The target is a DUF5655 domain-containing protein from Actinomycetota.

Target sequence: MSVEDYLATAPEHERPVAAALIAHAAGLEEAVVEPVSVGLILKRRSTFVMARTMTRWVSLGISLPRVVADPAPDRKVQQYSSTYHHVWNVRTVDDLLPLLGLVDEAYEADA

Starting antibody Fv, with its heavy chain (HC) and light chain (LC) each numbered sequentially: VH: EVQLVESGGGLVQPGGSLRLSCAASGFTLFFQSMVWVRQAPGKGLEWVAFIKLGTSITYYADTMKGRFTISRDNSKNTLYLQMNSLRAEDTAVYYCTRVLAGSGSPRVWGQGTLVTVSS VL: DIQMTQSPSSLSASVGDRVTITCSASSSVSYLYWYQQKPGKSPKPWIYRTSNLVSGVPSRFSGSGSGTDFTLTISSLQPEDFATYYCQHGGNFPLTFGQGTKVEIK

Co-folded model of the target and the binder:
Amino acid sequence: MSVEDYLATAPEHERPVAAALIAHAAGLEEAVVEPVSVGLILKRRSTFVMARTMTRWVSLGISLPRVVADPAPDRKVQQYSSTYHHVWNVRTVDDLLPLLGLVDEAYEADA
Amino acid sequence: EVQLVESGGGLVQPGGSLRLSCAASGFTLFFQSMVWVRQAPGKGLEWVAFIKLGTSITYYADTMKGRFTISRDNSKNTLYLQMNSLRAEDTAVYYCTRVLAGSGSPRVWGQGTLVTVSS
Amino acid sequence: DIQMTQSPSSLSASVGDRVTITCSASSSVSYLYWYQQKPGKSPKPWIYRTSNLVSGVPSRFSGSGSGTDFTLTISSLQPEDFATYYCQHGGNFPLTFGQGTKVEIK
Repeated sequence: MSVEDYLATAPEHERPVAAALIAHAAGLEEAVVEPVSVGLILKRRSTFVMARTMTRWVSLGISLPRVVADPAPDRKVQQYSSTYHHVWNVRTVDDLLPLLGLVDEAYEADA
Repeated sequence: EVQLVESGGGLVQPGGSLRLSCAASGFTLFFQSMVWVRQAPGKGLEWVAFIKLGTSITYYADTMKGRFTISRDNSKNTLYLQMNSLRAEDTAVYYCTRVLAGSGSPRVWGQGTLVTVSS
Repeated sequence: DIQMTQSPSSLSASVGDRVTITCSASSSVSYLYWYQQKPGKSPKPWIYRTSNLVSGVPSRFSGSGSGTDFTLTISSLQPEDFATYYCQHGGNFPLTFGQGTKVEIK
């Protein structure tokens, strides 16, 4: 499934958020945007972002080399070795925009 | 393919004005942070102006404050640098760059456009 | 503002030599970025987050350092490495670049 096909079939609440995430990720060299059964992932060496489709929001998971408090994550941050998995509930493009810098940080850390 | 192409450079007299353009292709400018970087002939790299992805928030190097304005037109996918009250020391090649929002690291560079300020 | 000072400003070396360029920050920085620029060309990203090579950069290049002191090393200088190298701190504005180090091949 292509990202274009994914967007064409995405729920109304997700489509603008997914499109914005895809548009931002196009600038991340060597990063791959991959539709999966539960949403979208961004991969470089590993999956550094997972956008899961929920009933009324997108659950945006970002793997970072530090704990982030601002914006406050919507779930308890889980540590795996040297990485910390954060989740934010994203309902709009405006919810996504302040997180895109964290997407960039995750991208660079996934060397 | 991702590209940045600058234009609008040229010869201008001190005190004059010039607008540089940077056409982006292969990505959407609104979702990227952008920086103008300049390089005077035989000199190093100098940050000029920044515009934050998804916003109208801008920052300027101190030497450009009040004289230069960075902006973008999302409908044309084009970044601008309006330069007013130009001085001889503004003579440089001006590069449009796409930067990572966290680090400010320029990862994509245009070819540059030369601005010469001379009487 | 964080000032970046590169040393040396220029150097000449023979093919095969080990070359080291230093970049010193006026206060502690988390990560450093390096760029290669050849005459008449735009700078190219070279090393990101202190030690990671940009795709396509030869493995003879390496980056290291922490705090205020960082290095770019070329283990065996090649003719195509003739260029000017710039460092840049990442993080808060304002962005600052080092003044550059010109590498000339004898």

Every structure and every verdict on binding here comes from computation, not from experiment.

What happens with serine in place of HC Thr28, threonine in place of HC Leu53, glycine in place of HC Ser103 and arginine in place of LC Ser55? HC Leu53 rests on target Leu100, and LC Ser55 hydrogen-bonds to target Glu30, while HC Thr28 and Ser103 graze target Ala23 and Glu108, respectively. The variant is predicted to bind much worse, leaving the starting design as the incumbent. No reliable complex emerges, though shrinking a hydrophobic contact at HC 53 may contribute.

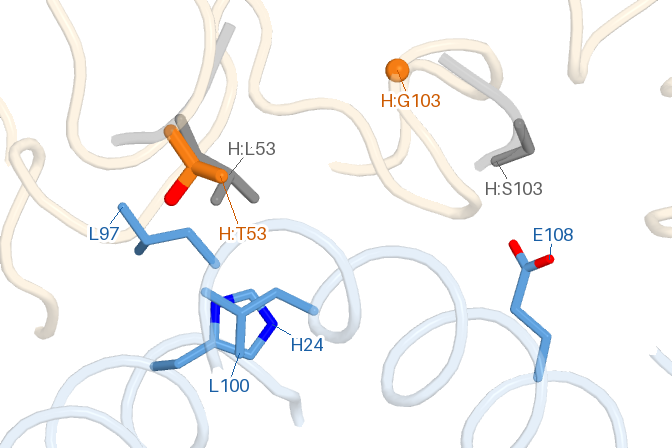
Threonine at HC 53 and glycine at HC 103 with target His24, Leu97, Leu100 and Glu108 (old side chains gray, new ones orange, target blue). Only one of the repeated predictions is pictured each time, with dashes for its possible hydrogen bonds; the text follows the consensus of the predictions, so the two can differ.

How about serine in place of HC Gly26, proline in place of HC Ala101, histidine in place of HC Arg107 and lysine in place of LC Arg49? HC Gly26 brushes target Ala26, and the HC Ala101 backbone hydrogen-bonds to target Asp104. HC Arg107 forms salt bridges with target Glu29 and Glu108, and LC Arg49 lies against target Glu108 and Ala109. Predicted binding is far weaker, and the antibody's placement is uncertain. Proline has no backbone NH to offer an aspartate, making it one suspect among the four.

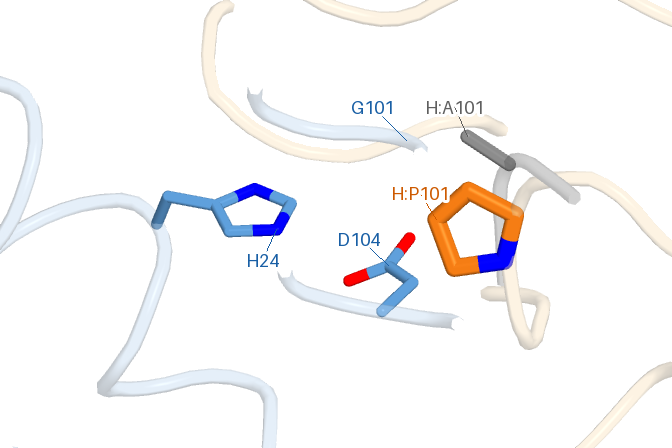
Proline at HC 101, overlaid on the incumbent's pose beside target His24, Gly101 and Asp104.

What comes of tyrosine in place of HC Phe31, serine in place of HC Arg107, glycine in place of LC Arg49 and alanine in place of LC Ser55? HC Phe31 nestles among target Ala20, Ala23, His24, Val93 and Leu97, and the other three contact target glutamates. The set is predicted to weaken binding sharply. With no trustworthy structure, both a hydroxyl in a largely hydrophobic patch and the loss of the glutamates' partners remain possible causes.

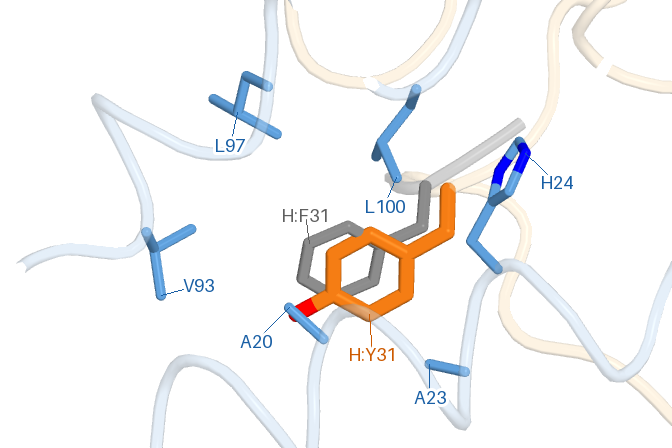
Tyrosine at HC 31, overlaid on the incumbent's pose among target Ala20, Ala23, His24, Val93 and Leu97.

Does serine in place of HC Ala101 matter on its own? The alanine meets target Asp104 through its backbone. Predicted binding is about the same, and the incumbent stays. Serine keeps that hydrogen bond, presumably because it offers the same backbone, while LC Tyr48 picks up a contact with target Glu108.

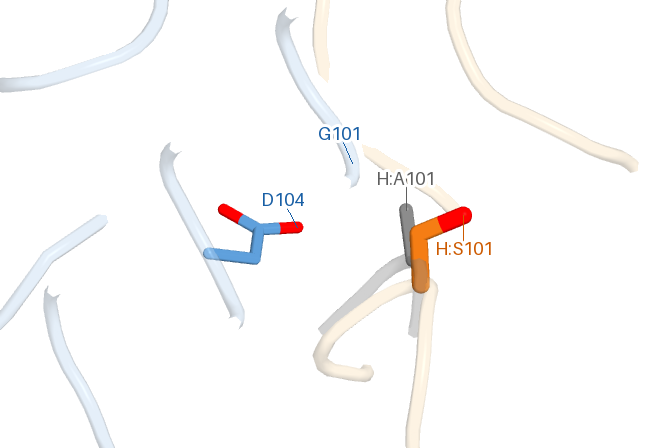
Serine at HC 101 with target Gly101 and Asp104.

What about valine in place of HC Thr28, lysine in place of HC Gln32, methionine in place of HC Leu53 and threonine in place of HC Arg107? HC Gln32 hydrogen-bonds to the backbone of target Ala23 and His24. The others supply the light touch on target Ala23, the packing against target Leu100 and the two salt bridges. This variant is predicted to bind far worse and cannot be placed dependably. Losing glutamine's neutral, hydrogen-bonding amide could matter, but its effect is not isolated.

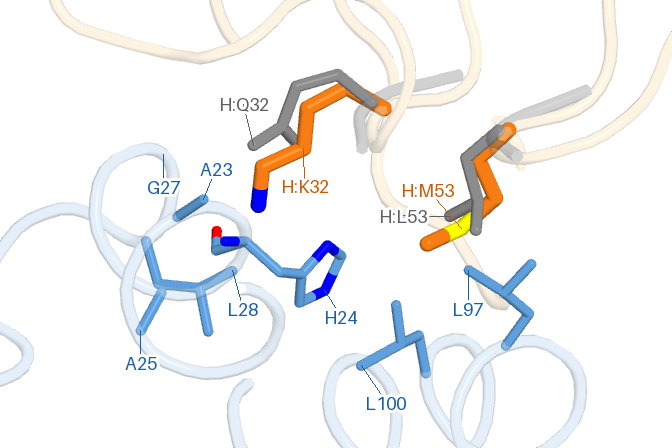
Lysine at HC 32 and methionine at HC 53, overlaid on the incumbent's pose near target Ala23, His24, Leu97 and Leu100.

What follows from aspartate in place of HC Ser33, serine in place of HC Ala101, phenylalanine in place of HC Gly104 and glutamine in place of LC Val54? Only the alanine has a steady target contact, its backbone bond to Asp104. The combination is predicted to strengthen binding, and all four replacements enter the new incumbent.

HC Ser101 keeps the backbone bond and adds both packing and another hydrogen bond to target Asp104. LC Tyr48 gains target Glu108, while HC Leu100 loses target Tyr107 and LC Ser55 loses target Glu30. A hydroxyl suits a carboxylate, yet serine alone makes little difference. Its companions still lack steady contacts and may help indirectly by shaping the loops.

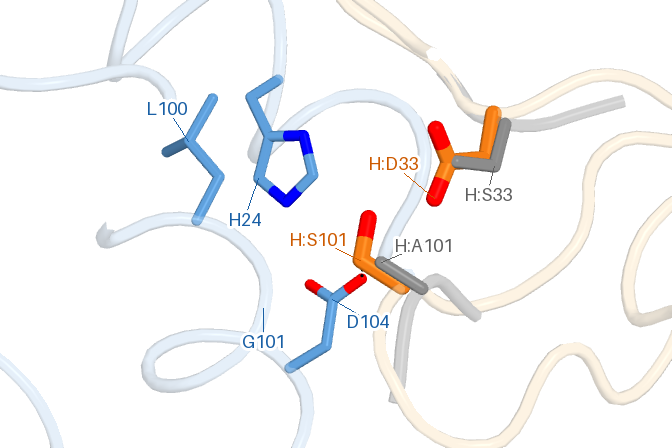
Serine at HC 101 and aspartate at HC 33 with target His24, Leu100, Gly101 and Asp104.

How does phenylalanine in place of HC Leu53 fare? In this incumbent, the leucine sits against target Leu97 and Leu100. The replacement is predicted to diminish binding greatly, and no convincing complex results. Both side chains are hydrophobic, so the likely trouble is shape: a broad, rigid ring may not fit where branched leucine does.

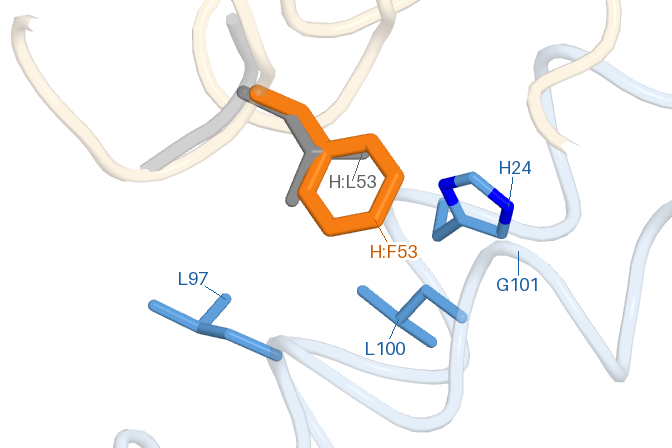
Phenylalanine at HC 53 with target His24, Leu97, Leu100 and Gly101.

And aspartate in place of HC Arg98? The arginine lies against target Gly27 and forms a salt bridge with target Asp104. Predicted binding is much weaker, with the binding mode unresolved. Aspartate is probably too short to reach target Gly27, and it brings negative charge toward an acidic surface.

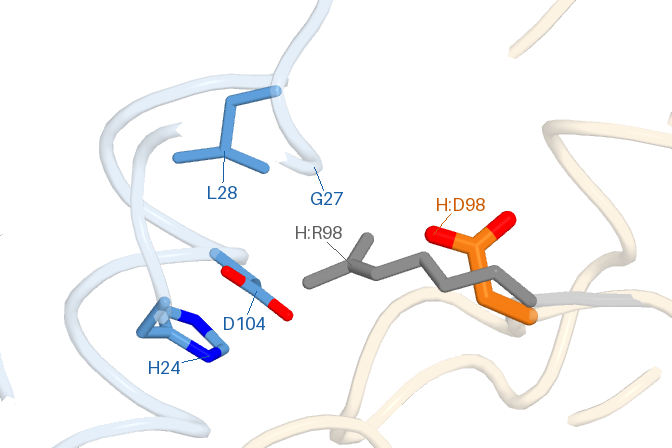
Aspartate at HC 98, overlaid on the incumbent's pose near target His24, Gly27, Leu28 and Asp104.

What is the effect of isoleucine in place of HC Thr28, tyrosine in place of both HC Phe30 and HC Ile57, and alanine in place of HC Ser101? The threonine skims target Ala23, the serine bonds to target Asp104, and the other two have no lasting contact. The variant is predicted to bind worse.

HC Ile28 now presses on target Ala23, HC Tyr30 grazes target Leu97, and HC Tyr57 finds no steady partner. HC Ala101 touches target Gly101 but holds target Asp104 only through its backbone, and HC Arg98 leaves target Gly27. The missing hydroxyl may outweigh the added packing, although any of the four replacements could contribute.

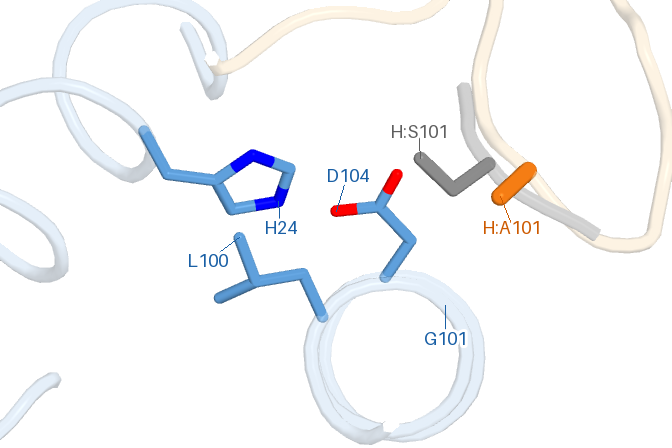
Alanine at HC 101 with target His24, Leu100, Gly101 and Asp104.

How does the antibody respond to tryptophan in place of HC Phe27, arginine in place of HC Phe31, phenylalanine in place of HC Leu53 and asparagine in place of HC Leu100? In order, the originals contact target Ala26, the patch around target Ala23, target Leu97 and Leu100, and target Asp104 and Glu108. Predicted binding is far weaker, and no clear arrangement emerges. Phenylalanine at HC 53 is already costly alone, and turning two hydrophobic contacts polar may add to the damage.

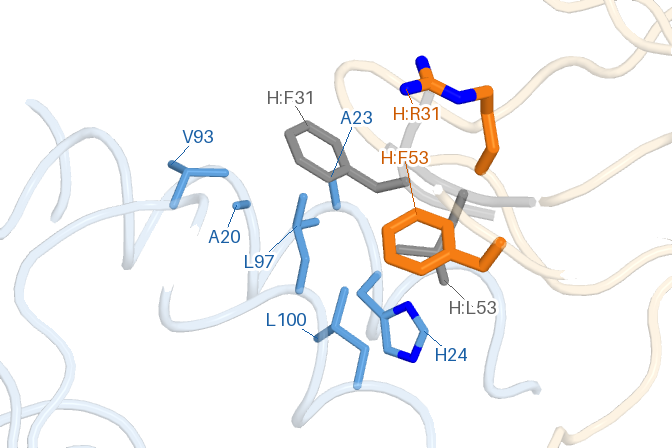
Arginine at HC 31 and phenylalanine at HC 53 with target Ala20, Ala23, His24, Val93, Leu97 and Leu100.

What about lysine in place of HC Arg98, the partner of target Gly27 and Asp104? This replacement is predicted to boost binding and joins the incumbent. Lysine stays against target Gly27 and adds a hydrogen bond to its backbone, although the salt bridge disappears. Together with the aspartate result, this suggests that a long, positive side chain suits the site, with lysine's compact tip better placed to meet the backbone carbonyl.

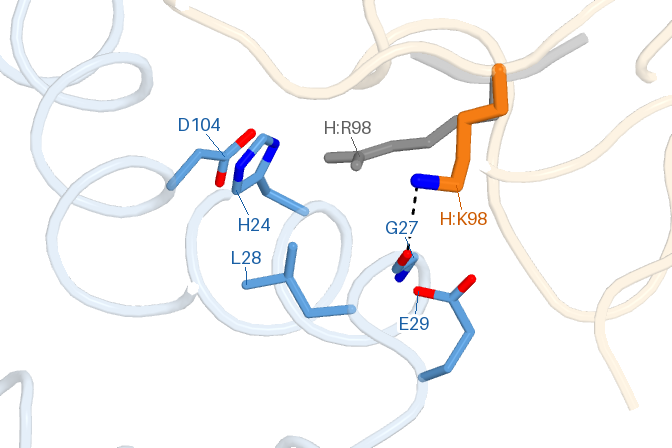
Lysine at HC 98 with target His24, Gly27, Leu28, Glu29 and Asp104.

What does proline in place of LC Arg49 do? The arginine stretches across target Glu108 and Ala109. The variant is predicted to bind much worse. Proline scarcely reaches target Glu108, LC Tyr48 loses its packing against target Glu108 and Ala111, and HC Leu100 trades target Asp104 for Tyr107. A new hydrogen bond from HC Ser103 to target Glu108 does not compensate. The short, rigid proline probably both removes a contact and unsettles its neighbors.

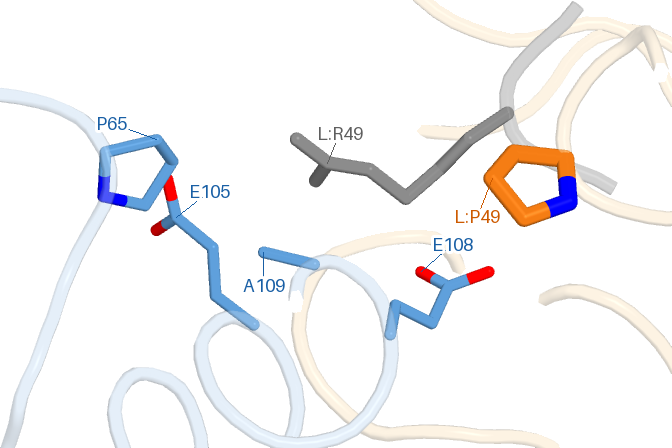
Proline at LC 49 with target Pro65, Glu105, Glu108 and Ala109.

How does methionine in place of HC Gly54 turn out? The glycine only brushes target Leu97. Predicted binding is stronger, making this variant the incumbent. Methionine settles against target Val93 and Leu97, and HC Lys52 also reaches target Leu97. In exchange, HC Phe27 loses target Ala26, and HC Phe31 stops packing against target His24 and Leu97. A flexible, nonpolar side chain likely covers this hydrophobic patch in a way glycine cannot.

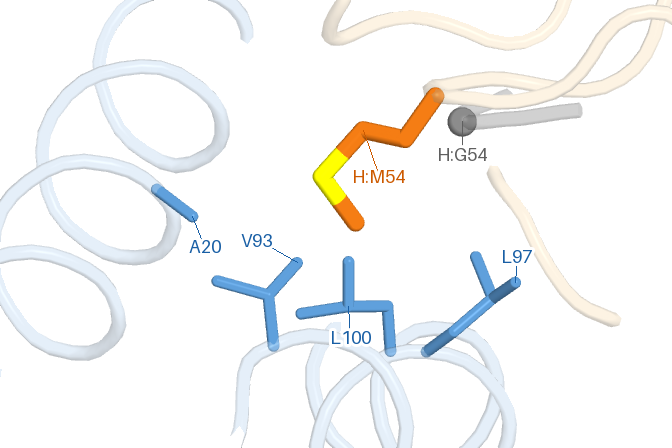
Methionine at HC 54 with target Ala20, Val93, Leu97 and Leu100.

What happens with arginine in place of LC Tyr31, which has no consistent target contact? The replacement is predicted to weaken binding greatly, and the complex is no longer well defined. The contacts do not explain this result.

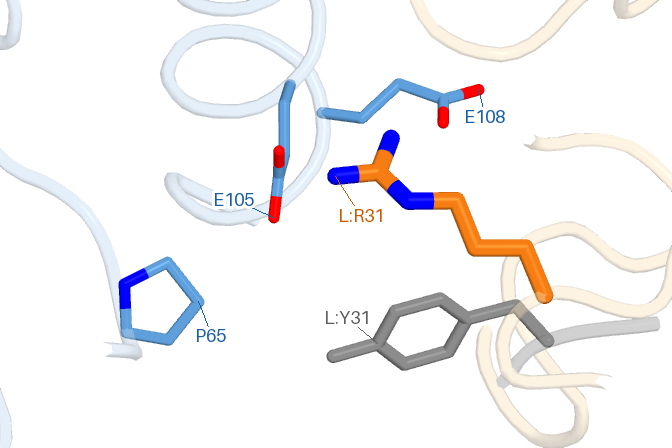
Arginine at LC 31, overlaid on the incumbent's pose near target Pro65, Glu105 and Glu108.

And asparagine in place of HC Arg107? Despite its salt bridges in the starting design, this arginine has no steady target partner in the incumbent. The variant is predicted to bind far worse, with no dependable structure. Direct contacts offer no explanation, though the arginine might support its loop or complement the target's negative charge from a distance.

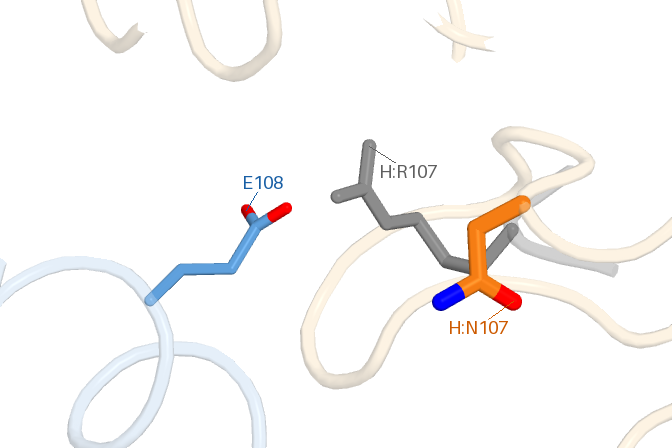
Asparagine at HC 107, overlaid on the incumbent's pose near target Glu108.

The best design overall carries HC Asp33, Met54, Lys98, Ser101 and Phe104, plus LC Gln54. It is predicted to bind far better than the starting antibody, and its interface is modelled with confidence.

Final sequence: VH: EVQLVESGGGLVQPGGSLRLSCAASGFTLFFQDMVWVRQAPGKGLEWVAFIKLMTSITYYADTMKGRFTISRDNSKNTLYLQMNSLRAEDTAVYYCTKVLSGSFSPRVWGQGTLVTVSS VL: DIQMTQSPSSLSASVGDRVTITCSASSSVSYLYWYQQKPGKSPKPWIYRTSNLQSGVPSRFSGSGSGTDFTLTISSLQPEDFATYYCQHGGNFPLTFGQGTKVEIK

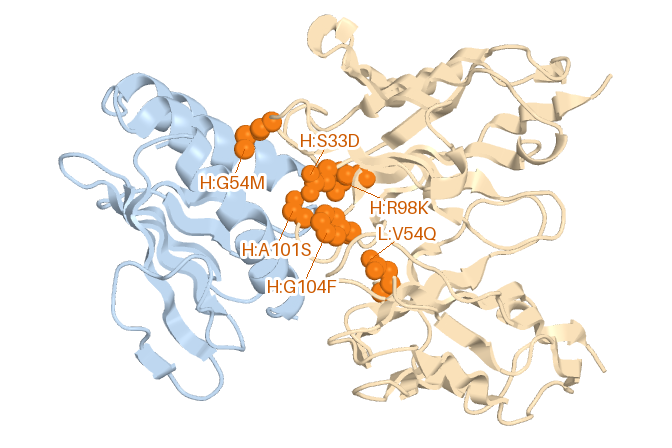
The final complex, with the target pale blue, the antibody pale orange and side chains that differ from the start as orange spheres.

So what does this target want? On its hydrophobic side, the predictions favor well-fitted nonpolar residues: HC Phe31 against target Ala20 and Ala23, HC Leu53 against target Leu97 and Leu100, and HC Met54 against target Val93 and Leu97. They also favor hydrogen-bond donors facing the target backbone, with HC Gln32 at target His24 and HC Lys98 at target Gly27.

Along the acidic helix, the favored design puts small, polar HC Ser101 at target Asp104, with its backbone free to hydrogen-bond. Long or aromatic side chains surround target Glu108: HC Leu100 and LC Tyr33, Tyr48 and Arg49. The two tyrosines also hydrogen-bond to target Glu108 and Arg44, respectively.

The predictions argue against phenylalanine at HC 53, aspartate at HC 98 and proline at LC 49, and against replacing several contact residues at once. They also favor keeping LC Tyr31 and HC Arg107, which appear to matter even without a steady hold on the target.